The target is a bacterial nucleotidyltransferase substrate binding protein: MSHNERKLTQSVNNLEKSLLRLEEALQEDHQNSLIVDGTIQRFEFTIELFWKSLKRLLQNEGIEANTPKETLKGAYQARWLHDETAWLQMLKDRNETSHTYNERLALEILGNIKDYYPEMKRTFVFLKEKGLF

The starting binder is an antibody Fv: VH: DVQLQESGPSLVKPSQTLSLTCSVTGDSITDEIWSWIRKFPGNRLEYMGYVALMGFTYYNPSLKSRISITRDTSKNQYYLDLNSVTTEDTATYYCANAFGDYWGQGTLVTVSA VL: DIVLTQSPATLSVTPGNSVSLSCRASQSVYDDLHWYQQKSHESPRLLIKFANELESGIPSRFSGSGSGTDFTLSINSVETEDFGMYFCQQVRLFPYTFGGGTKLEIK

Predicted complex (target, then binder):
């Protein structure tokens, strides 16, 4: 197994675990602010691992993508992502969680994550079934 | 094989900034989530913070605004800066990945007048 | 912060016997708990991740169990190389805090 294949396999394994933890967090009672913060942290972890896995997959196809946005656009062009707008919005929300904390923003992003998770899961399953992941 | 090595001063005076480097070999710095962890005298471990894959940083609230974690992808290194140190910052400092399967050897930093 | 309380602080054992080390969390961390070994002058070594997943390369005499707030690291038939410090870490909510450790020593 080449170095790049081993790194992709590791990244995909980490991504799968991250998706499981995010799913678990989304089923919890979000009246607890610690649970809200924990759910957002799991989304942050998941979108980053997704980005890294897609970047490695592009590299295996000989495509260099140097930013998260370039990676998502390249993955969409490769037909690995079906809803480019949703993925770019996920990235935008990821960037917002790192700039300013406040309760209103956290609850807004939490609401968005509930819509993002099914798209993340669908994409993961699709790429696994294609043998890409 | 991924290897991590801490480097920096072993002695820092109170009120100064403690600056450490973690040099990573066998992996690109952008391929993992990298953290700083310290072990105080008496075997108490503290998770100080990490830099995420996209470069965002997360810091233990106990360190407030004293901590900064940065990375330099061209040198394949990441860094710890801890300002306004006191003798209570005396510890062995480790770099590690967030999943805990790669650790540096640790470097003892003593804060003393 | 989630506080992890490890007990006992020191555990004396004769090689060949089995031991269990306890870690208790101040609130549920589900199964998001790791166990590390640290020998003198060495860095921590990951043994168990997510409460019960044995890390690659770790002997099968190590096992983890528990969920929620109560966790156990078990070492079946302790060997002389097993003596040292053992730490639990929760990875549920940042900061990812550690327990105070259990020293495993020869009886």
């Amino acid at each position: 197994m080449s170095h790049n294949e081993r790194k992709l396999t590791q990244s995909v394994n980490n991504l799968e675990k991250s998706l499981l933890r995010l799913e678990e967090a989304l089923q919890e009672d979000h009246q607890n602010s610690l649970i809200v913060d924990g759910t957002i942290q799991r989304f942050e972890f998941t979108i980053e691992l997704f980005w890294k896995s897609l970047k490695r997959l592009l590299q295996n196809e000989g495509i260099e993508a140097n930013t998260p946005k370039e990676t998502l656009k390249g993955a969409y062009q490769a037909r690995w992502l079906h809803d480019e707008t949703a993925w770019l919005q996920m990235l935008k929300d990821r960037n917002e969680t790192s700039h300013t904390y406040n309760e209103r923003l956290a609850l807004e992003i939490l609401g968005n994550i509930k819509d993002y998770y099914p798209e993340m899961k669908r994409t993961f399953v699709f790429l696994k079934e294609k043998g890409l992941f | 094989d991924v290897q991590l090595q801490e480097s920096g001063p072993s002695l820092v005076k109170p009120s100064q900034t403690l600056s450490l480097t973690c040099s990573v070999t066998g992996d690109s710095i952008t391929d993992e989530i990298w953290s700083w962890i310290r072990k105080f005298p008496g075997n108490r471990l503290e998770y100080m913070g990490y830099v995420a894959l996209m470069g965002f940083t997360y810091y233990n609230p106990s360190l407030k605004s004293r901590i900064s974690i940065t990375r330099d992808t061209s040198k394949n290194q990441y860094y710890l800066d801890l300002n306004s140190v006191t003798t209570e910052d005396t510890a062995t400092y480790y770099c590690a990945n967030a999943f805990g399967d790669y650790w540096g050897q640790g470097t003892l930093v003593t804060v003393s007048a | 912060d989630i506080v992890l309380t490890q007990s006992p602080a020191t555990l004396s054992v004769t090689p060949g016997n089995s031991v269990s080390l306890s870690c208790r969390a101040s609130q549920s961390v589900y199964d998001d708990l790791h166990w590390y070994q640290q020998k003198s002058h060495e860095s921590p070594r990951l043994l168990i991740k997510f409460a019960n997943e044995l890390e690659s390369g770790i002997p099968s005499r190590f096992s983890g169990s528990g969920s929620g707030t109560d966790f156990t690291l078990s070492i079946n038939s302790v060997e002389t190389e097993d003596f040292g410090m053992y730490f639990c870490q929760q990875v549920r909510l940042f900061p990812y805090t550690f327990g105070g450790g259990t020293k495993l020593e020869i009886k």

Everything said here about structures and binding is computed rather than measured. Numbering runs sequentially along each chain. Binder residues are marked heavy or light, and unmarked residues are the target's.

The antibody sits on a largely helical surface. Heavy CDR-H1 offers aspartates to Lys7, Lys52 and Arg56, while CDR-H2 covers the area around Glu48, Trp51 and Arg94. The light chain faces Lys17, Arg21, Glu28, Leu34 and Arg42. Each design edits the incumbent, the best design so far.

## Design 1

Do light glutamine 27 to glycine and light arginine 92 to tyrosine improve, impair or maintain binding?

Prediction: they likely improve it. In CDR-L3, light Arg92 pairs with Glu28 but also lies against the positive Arg42. Tyrosine gives up that salt bridge, removes the like-charge encounter and rests on Gly38. Light Gln27 only grazes Leu34, so glycine sacrifices little. Relief of repulsion may explain the gain, though neither edit is tested alone. This design becomes the incumbent.

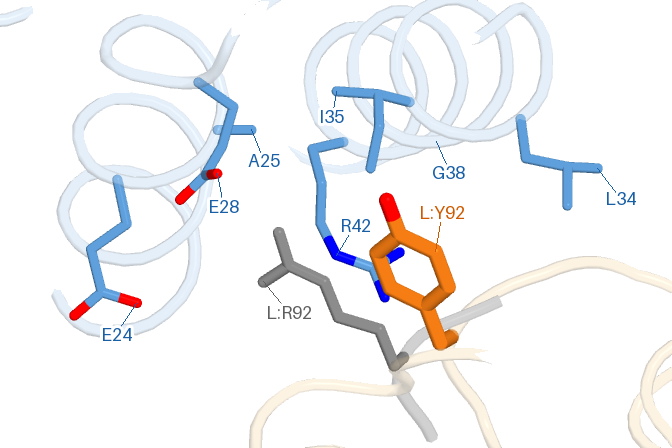
Light arginine 92 to tyrosine near Glu28, Gly38 and Arg42, with the old side chain gray, the new orange and the target blue. Throughout, dashed lines are the polar contacts of just the one model drawn; the text follows the consensus of the predictions, so the two can differ.

## Design 2

Heavy methionine 54 to glutamine with light tyrosine 30 to arginine: good idea or bad for binding?

Prediction: bad, as affinity drops sharply. Heavy Met54 nestles among Glu48, Trp51, Pro68 and Leu91, and the more polar glutamine retains only Trp51 and Pro68. Light Arg30 forms salt bridges with Glu24 and Glu28 but approaches Arg42. Lost packing and new repulsion could both contribute. The incumbent stays.

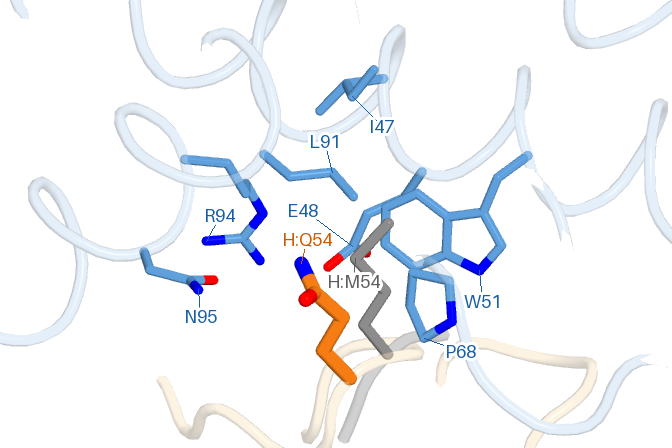
Heavy methionine 54 to glutamine among Glu48, Trp51, Pro68 and Leu91.

## Design 3

Is binding impaired or enhanced by heavy tyrosine 58 to arginine, light aspartate 32 to glutamate and light leucine 93 to phenylalanine?

Prediction: impaired, so the edits are dropped. Heavy Arg58 trades hydrogen bonds to Glu44 and Arg94 for salt bridges with Asp37 and Glu44. Light Glu32 still pairs with Arg21 and Arg42 but comes near the negative Glu24. Light Phe93 keeps Leu34, exchanging Asp37 and Gln41 for Ile35. Backbone hydrogen bonds to Glu48 and Gln41 vanish elsewhere, suggesting a poorer overall fit.

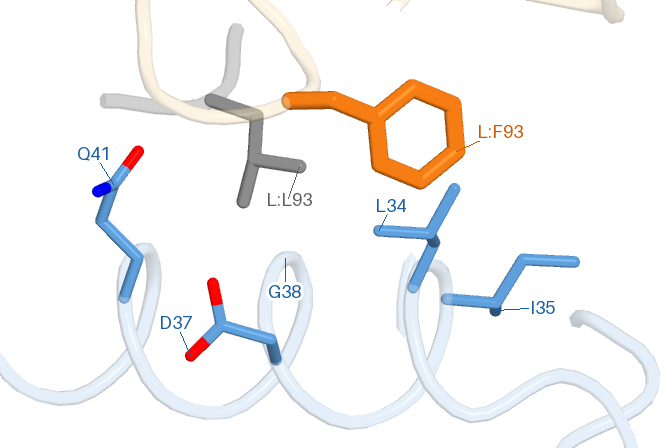
Light leucine 93 to phenylalanine beside Leu34, Ile35 and Gln41.

## Design 4

Would light phenylalanine 50 to tyrosine make the antibody bind any differently from the incumbent?

Prediction: essentially no differently. Both CDR-L2 rings lie against Arg21, and tyrosine also touches Lys17. The ring seems to do the work, with little added by the hydroxyl. Phenylalanine stays.

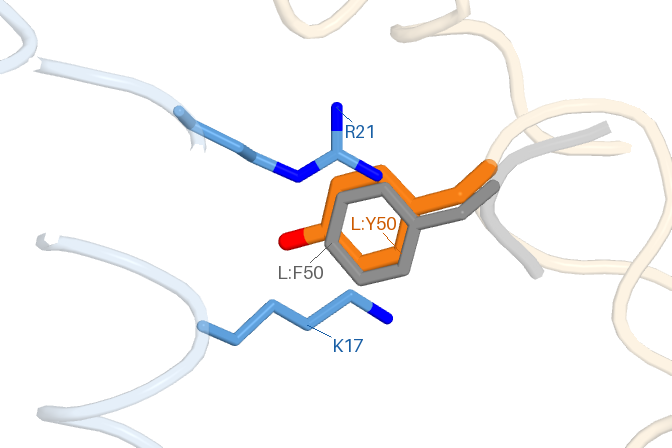
Light phenylalanine 50 to tyrosine beside Lys17 and Arg21.

## Design 5

Does heavy methionine 54 to arginine help or harm binding?

Prediction: it harms binding greatly and is discarded. The complex cannot be modelled with confidence, so arginine's contacts are unknown. Methionine's partly hydrophobic niche by Trp51, Pro68 and Leu91 plausibly resists polar or charged groups, which also fits the glutamine design.

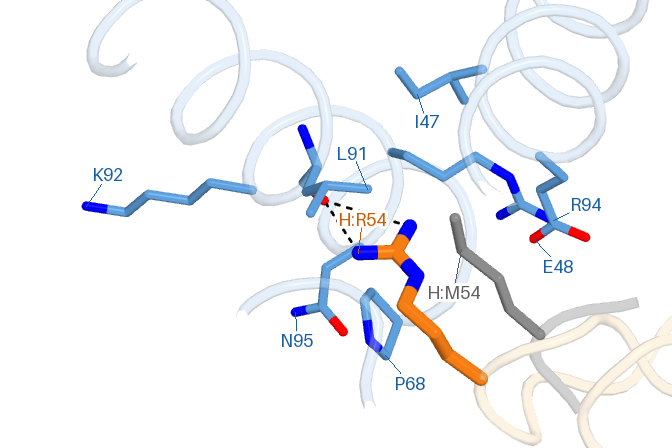
Heavy methionine 54 to arginine, drawn with Glu48, Pro68, Leu91 and Arg94.

## Design 6

What do light phenylalanine 50 to valine and light leucine 93 to glutamate do to binding?

Prediction: they weaken it severely. Neither new residue holds a lasting contact, so the ring's cover of Arg21 and the leucine's packing on Leu34, Asp37 and Gln41 both go. Valine is probably too short, and glutamate ill suited to a greasy patch bordered by an aspartate. The incumbent stands.

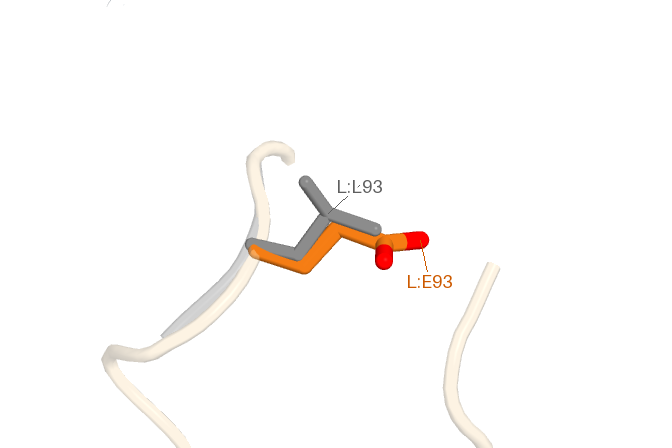
Light leucine 93 to glutamate, with the old binder overlaid on the new pose and no target residue near enough to draw.

## Design 7

Does heavy alanine 52 to threonine improve, impair or maintain binding?

Prediction: it likely improves it. In CDR-H2, alanine merely brushes Glu48 and Arg94, whereas threonine hydrogen-bonds to Glu48. Light Tyr92 also gains a backbone hydrogen bond with Gln41. This lone edit earns the credit, probably by giving Glu48's carboxylate a hydroxyl partner with little extra bulk. It joins the incumbent.

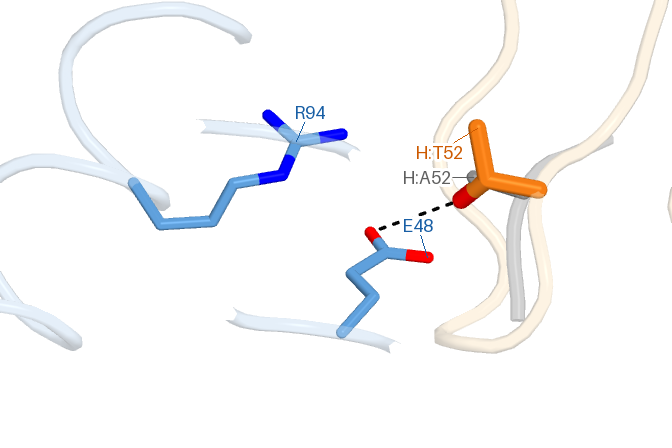
Heavy alanine 52 to threonine beside Glu48 and Arg94.

## Design 8

Heavy tyrosine 58 to arginine, light tyrosine 30 to lysine and light tyrosine 96 to tryptophan: good idea or bad?

Prediction: good, as affinity rises. Heavy Arg58 again replaces its predecessor's hydrogen bonds with salt bridges to Asp37 and Glu44, and lies along Gln41. Light Lys30 turns simple contact with Glu28 into a salt bridge. Light Trp96 leaves Gln41 for the aromatic Phe45, while heavy Tyr50 picks up a hydrogen bond to Gln41.

Matched charges and hydrophobic packing are plausible reasons. Heavy Arg58 also appears in the weaker design 3, however, so the gain belongs to the combination. All three edits carry forward.

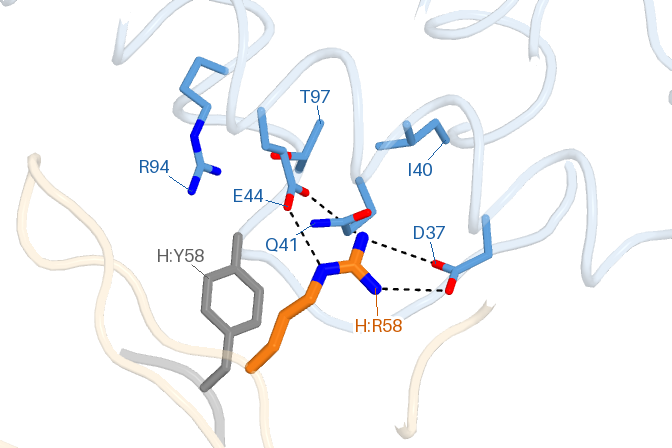
Heavy tyrosine 58 to arginine near Asp37, Gln41 and Glu44.

## Design 9

Is binding impaired or enhanced by heavy leucine 53 to isoleucine, heavy phenylalanine 56 to aspartate and light leucine 93 to serine?

Prediction: badly impaired. Heavy Ile53 keeps its backbone bond to Glu48, but its packing moves from Glu48 and Leu49 to Trp51 and Lys52. Heavy Asp56 hardly reaches the Arg94, Asn95 and Ser98 surface that the ring covers, and light Ser93 only skims Leu34 and Gln41. The antibody shifts, and heavy Asp31 loses Lys7 and Lys52. Shrinking two hydrophobic side chains may unseat it. The incumbent stays.

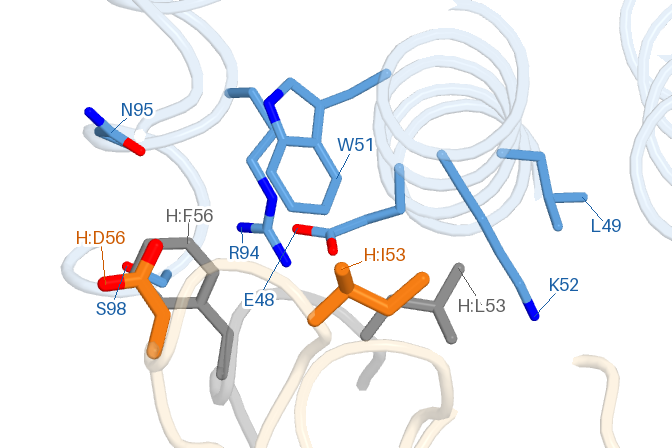
Heavy leucine 53 to isoleucine and heavy phenylalanine 56 to aspartate, with Glu48, Trp51, Lys52 and Arg94.

## Design 10

Would heavy aspartate 27 to leucine and light tyrosine 92 to phenylalanine change how the antibody binds?

Prediction: yes, it binds more weakly. Heavy Leu27 forfeits the Lys7 salt bridge and finds no replacement. Light Phe92 touches Leu34, Ile35 and Gly38 but lacks the hydroxyl that, in the incumbent, bonds to Glu28. Heavy Arg58 also loses Asp37. Extra packing apparently cannot repay these polar losses, and neither edit is kept.

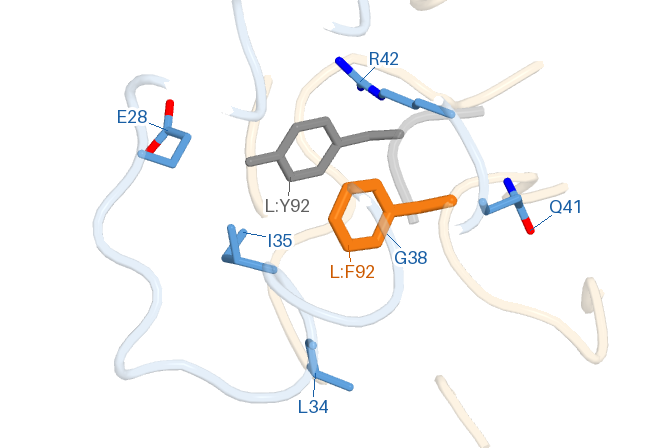
Light tyrosine 92 to phenylalanine near Glu28, Leu34, Ile35 and Gly38.

## Design 11

Do heavy phenylalanine 56 to glutamate and heavy arginine 58 to histidine help or harm binding?

Prediction: they harm it greatly. Heavy Glu56 gains a salt bridge to Arg94 but brings negative charge close to Glu44 and Glu48. Heavy His58 offers a hydrogen bond to Glu44 in place of the salt bridges to Asp37 and Glu44. Together they probably make CDR-H2 too negative for this acidic stretch. The incumbent remains.

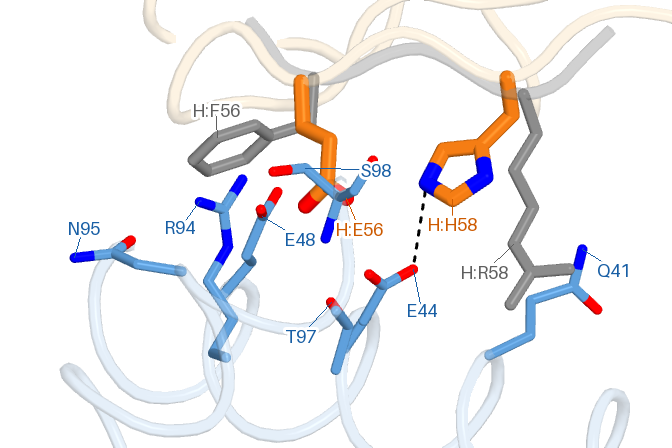
Heavy phenylalanine 56 to glutamate and heavy arginine 58 to histidine, near Glu44, Glu48 and Arg94.

## Design 12

What do heavy aspartate 31 to asparagine, heavy arginine 58 to asparagine and light phenylalanine 50 to tryptophan do to binding?

Prediction: they weaken it and are set aside. Heavy Asp31 pairs with Lys7, Lys52 and Arg56, while neutral asparagine only hydrogen-bonds to Arg56. Heavy Asn58 abandons Asp37 and Glu44, scarcely reaching Gln41. Light Trp50 keeps Arg21 but loses Lys17. The missing salt bridges are a likely cause.

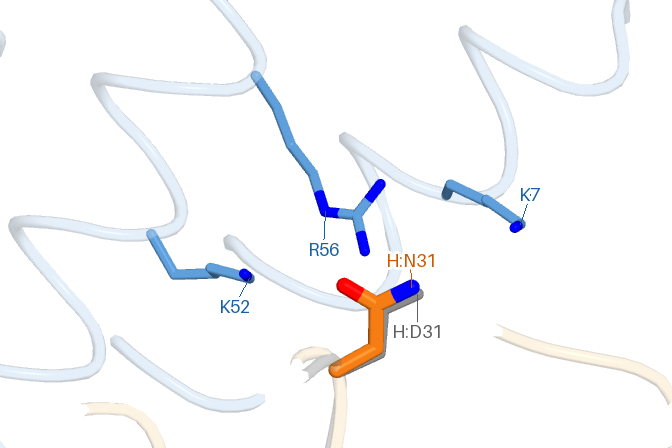
Heavy aspartate 31 to asparagine beside Lys7, Lys52 and Arg56.

## Design 13

Do heavy aspartate 31 to glutamate, heavy tyrosine 50 to leucine and heavy leucine 53 to glycine improve, impair or maintain binding?

Prediction: they likely impair it severely. The longer heavy Glu31 pairs with Lys55 and Arg56, giving up salt bridges to Lys7 and Lys52. Heavy Leu50 still meets Phe45 but cannot hydrogen-bond to Gln41, and heavy Gly53 has no side chain to rest on Glu48 and Leu49. The antibody moves, and light-chain salt bridges to Glu28 and Arg42 break, suggesting that local changes in shape disturb the whole fit. The incumbent holds.

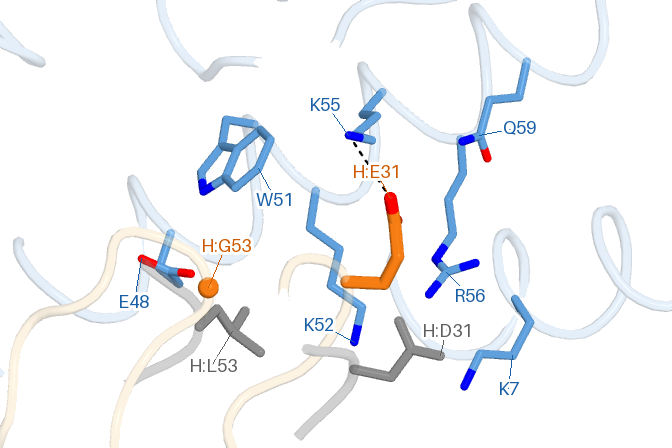
Heavy aspartate 31 to glutamate and heavy leucine 53 to glycine, with Glu48, Lys52, Lys55 and Arg56.

## Design 14

Light lysine 30 to histidine with light tyrosine 92 to arginine: good idea or bad?

Prediction: bad, with a steep fall in affinity, so both are dropped. Light His30 makes only glancing contact and loses the Glu28 salt bridge. Light Arg92 pairs with Glu24 and Glu28 but leaves Ile35 and again sits near Arg42. As in design 1, the version with tyrosine fares better, consistent with repulsion from Arg42, though the histidine may contribute.

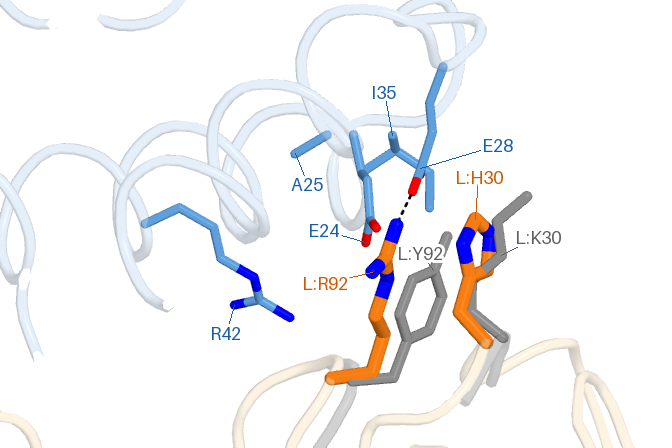
Light tyrosine 92 to arginine and light lysine 30 to histidine, near Glu24, Glu28 and Arg42.

## Design 15

Is binding impaired or enhanced by light valine 91 to leucine and light leucine 93 to aspartate?

Prediction: impaired. Light Leu91 loses valine's backbone hydrogen bond to Arg21 and just grazes Arg42. Light Asp93 largely withdraws from Leu34 and Ile35, and light Tyr92 loses Glu28 and Ile35. A bulkier residue and a short charged one may together loosen CDR-L3. The incumbent stays.

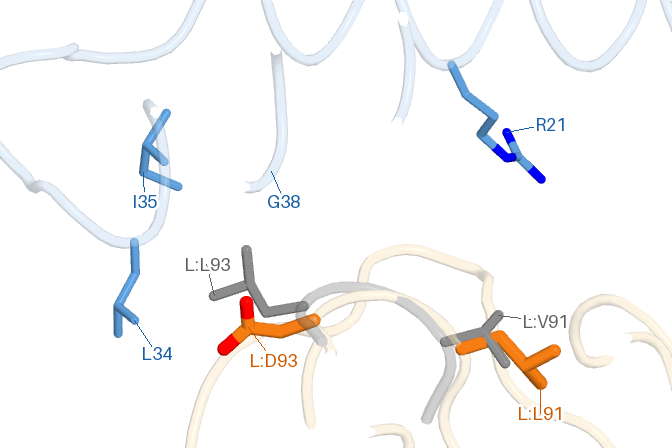
Light leucine 93 to aspartate and light valine 91 to leucine, with Arg21, Leu34 and Ile35.

## What the target wants

Design 8 is the best overall, with a confidently modelled interface and predicted binding far better than the start. It carries heavy Thr52 and Arg58 and light Gly27, Lys30, Tyr92 and Trp96.

Its sequence is: VH: DVQLQESGPSLVKPSQTLSLTCSVTGDSITDEIWSWIRKFPGNRLEYMGYVTLMGFTRYNPSLKSRISITRDTSKNQYYLDLNSVTTEDTATYYCANAFGDYWGQGTLVTVSA VL: DIVLTQSPATLSVTPGNSVSLSCRASGSVKDDLHWYQQKSHESPRLLIKFANELESGIPSRFSGSGSGTDFTLSINSVETEDFGMYFCQQVYLFPWTFGGGTKLEIK

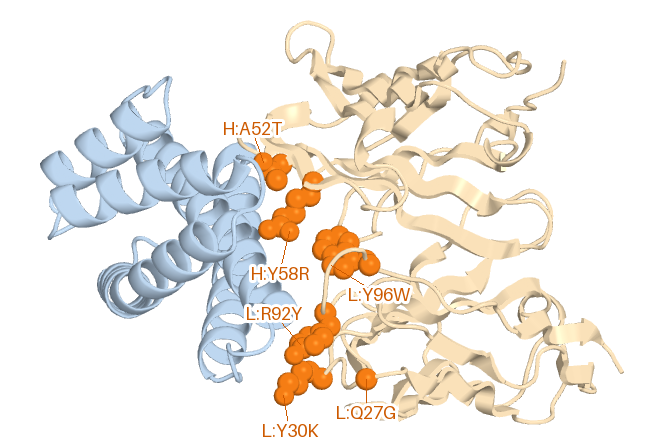
The final complex, with the target pale blue, the binder pale orange and side chains that differ from the start as orange spheres.

The predictions favor a hydrophobic CDR-H2: heavy Leu53 against Leu49, heavy Met54 by Trp51, Pro68 and Leu91, and heavy Phe56 over Arg94 to Ser98, with heavy Thr52 offering a hydroxyl to Glu48. They also favor light Trp96 on Phe45, light Leu93 on Leu34 and Ile35, phenylalanine or tyrosine at light 50 over Arg21, and light Tyr92 toward Glu28.

Around this packing, they favor matched charges: aspartates at heavy 27 and 31 for Lys7, Lys52 and Arg56, aspartate at light 32 for Arg21 and Arg42, heavy Arg58 for Asp37 and Glu44, and light Lys30 for Glu28.

They disfavor polar or charged replacements at heavy 54, heavy 56 and light 93, and new salt bridges that bring a like charge close to Arg42, Glu44 or Glu48. The evidence is firmest at heavy 52, heavy 54 and light 50, where edits are tested alone.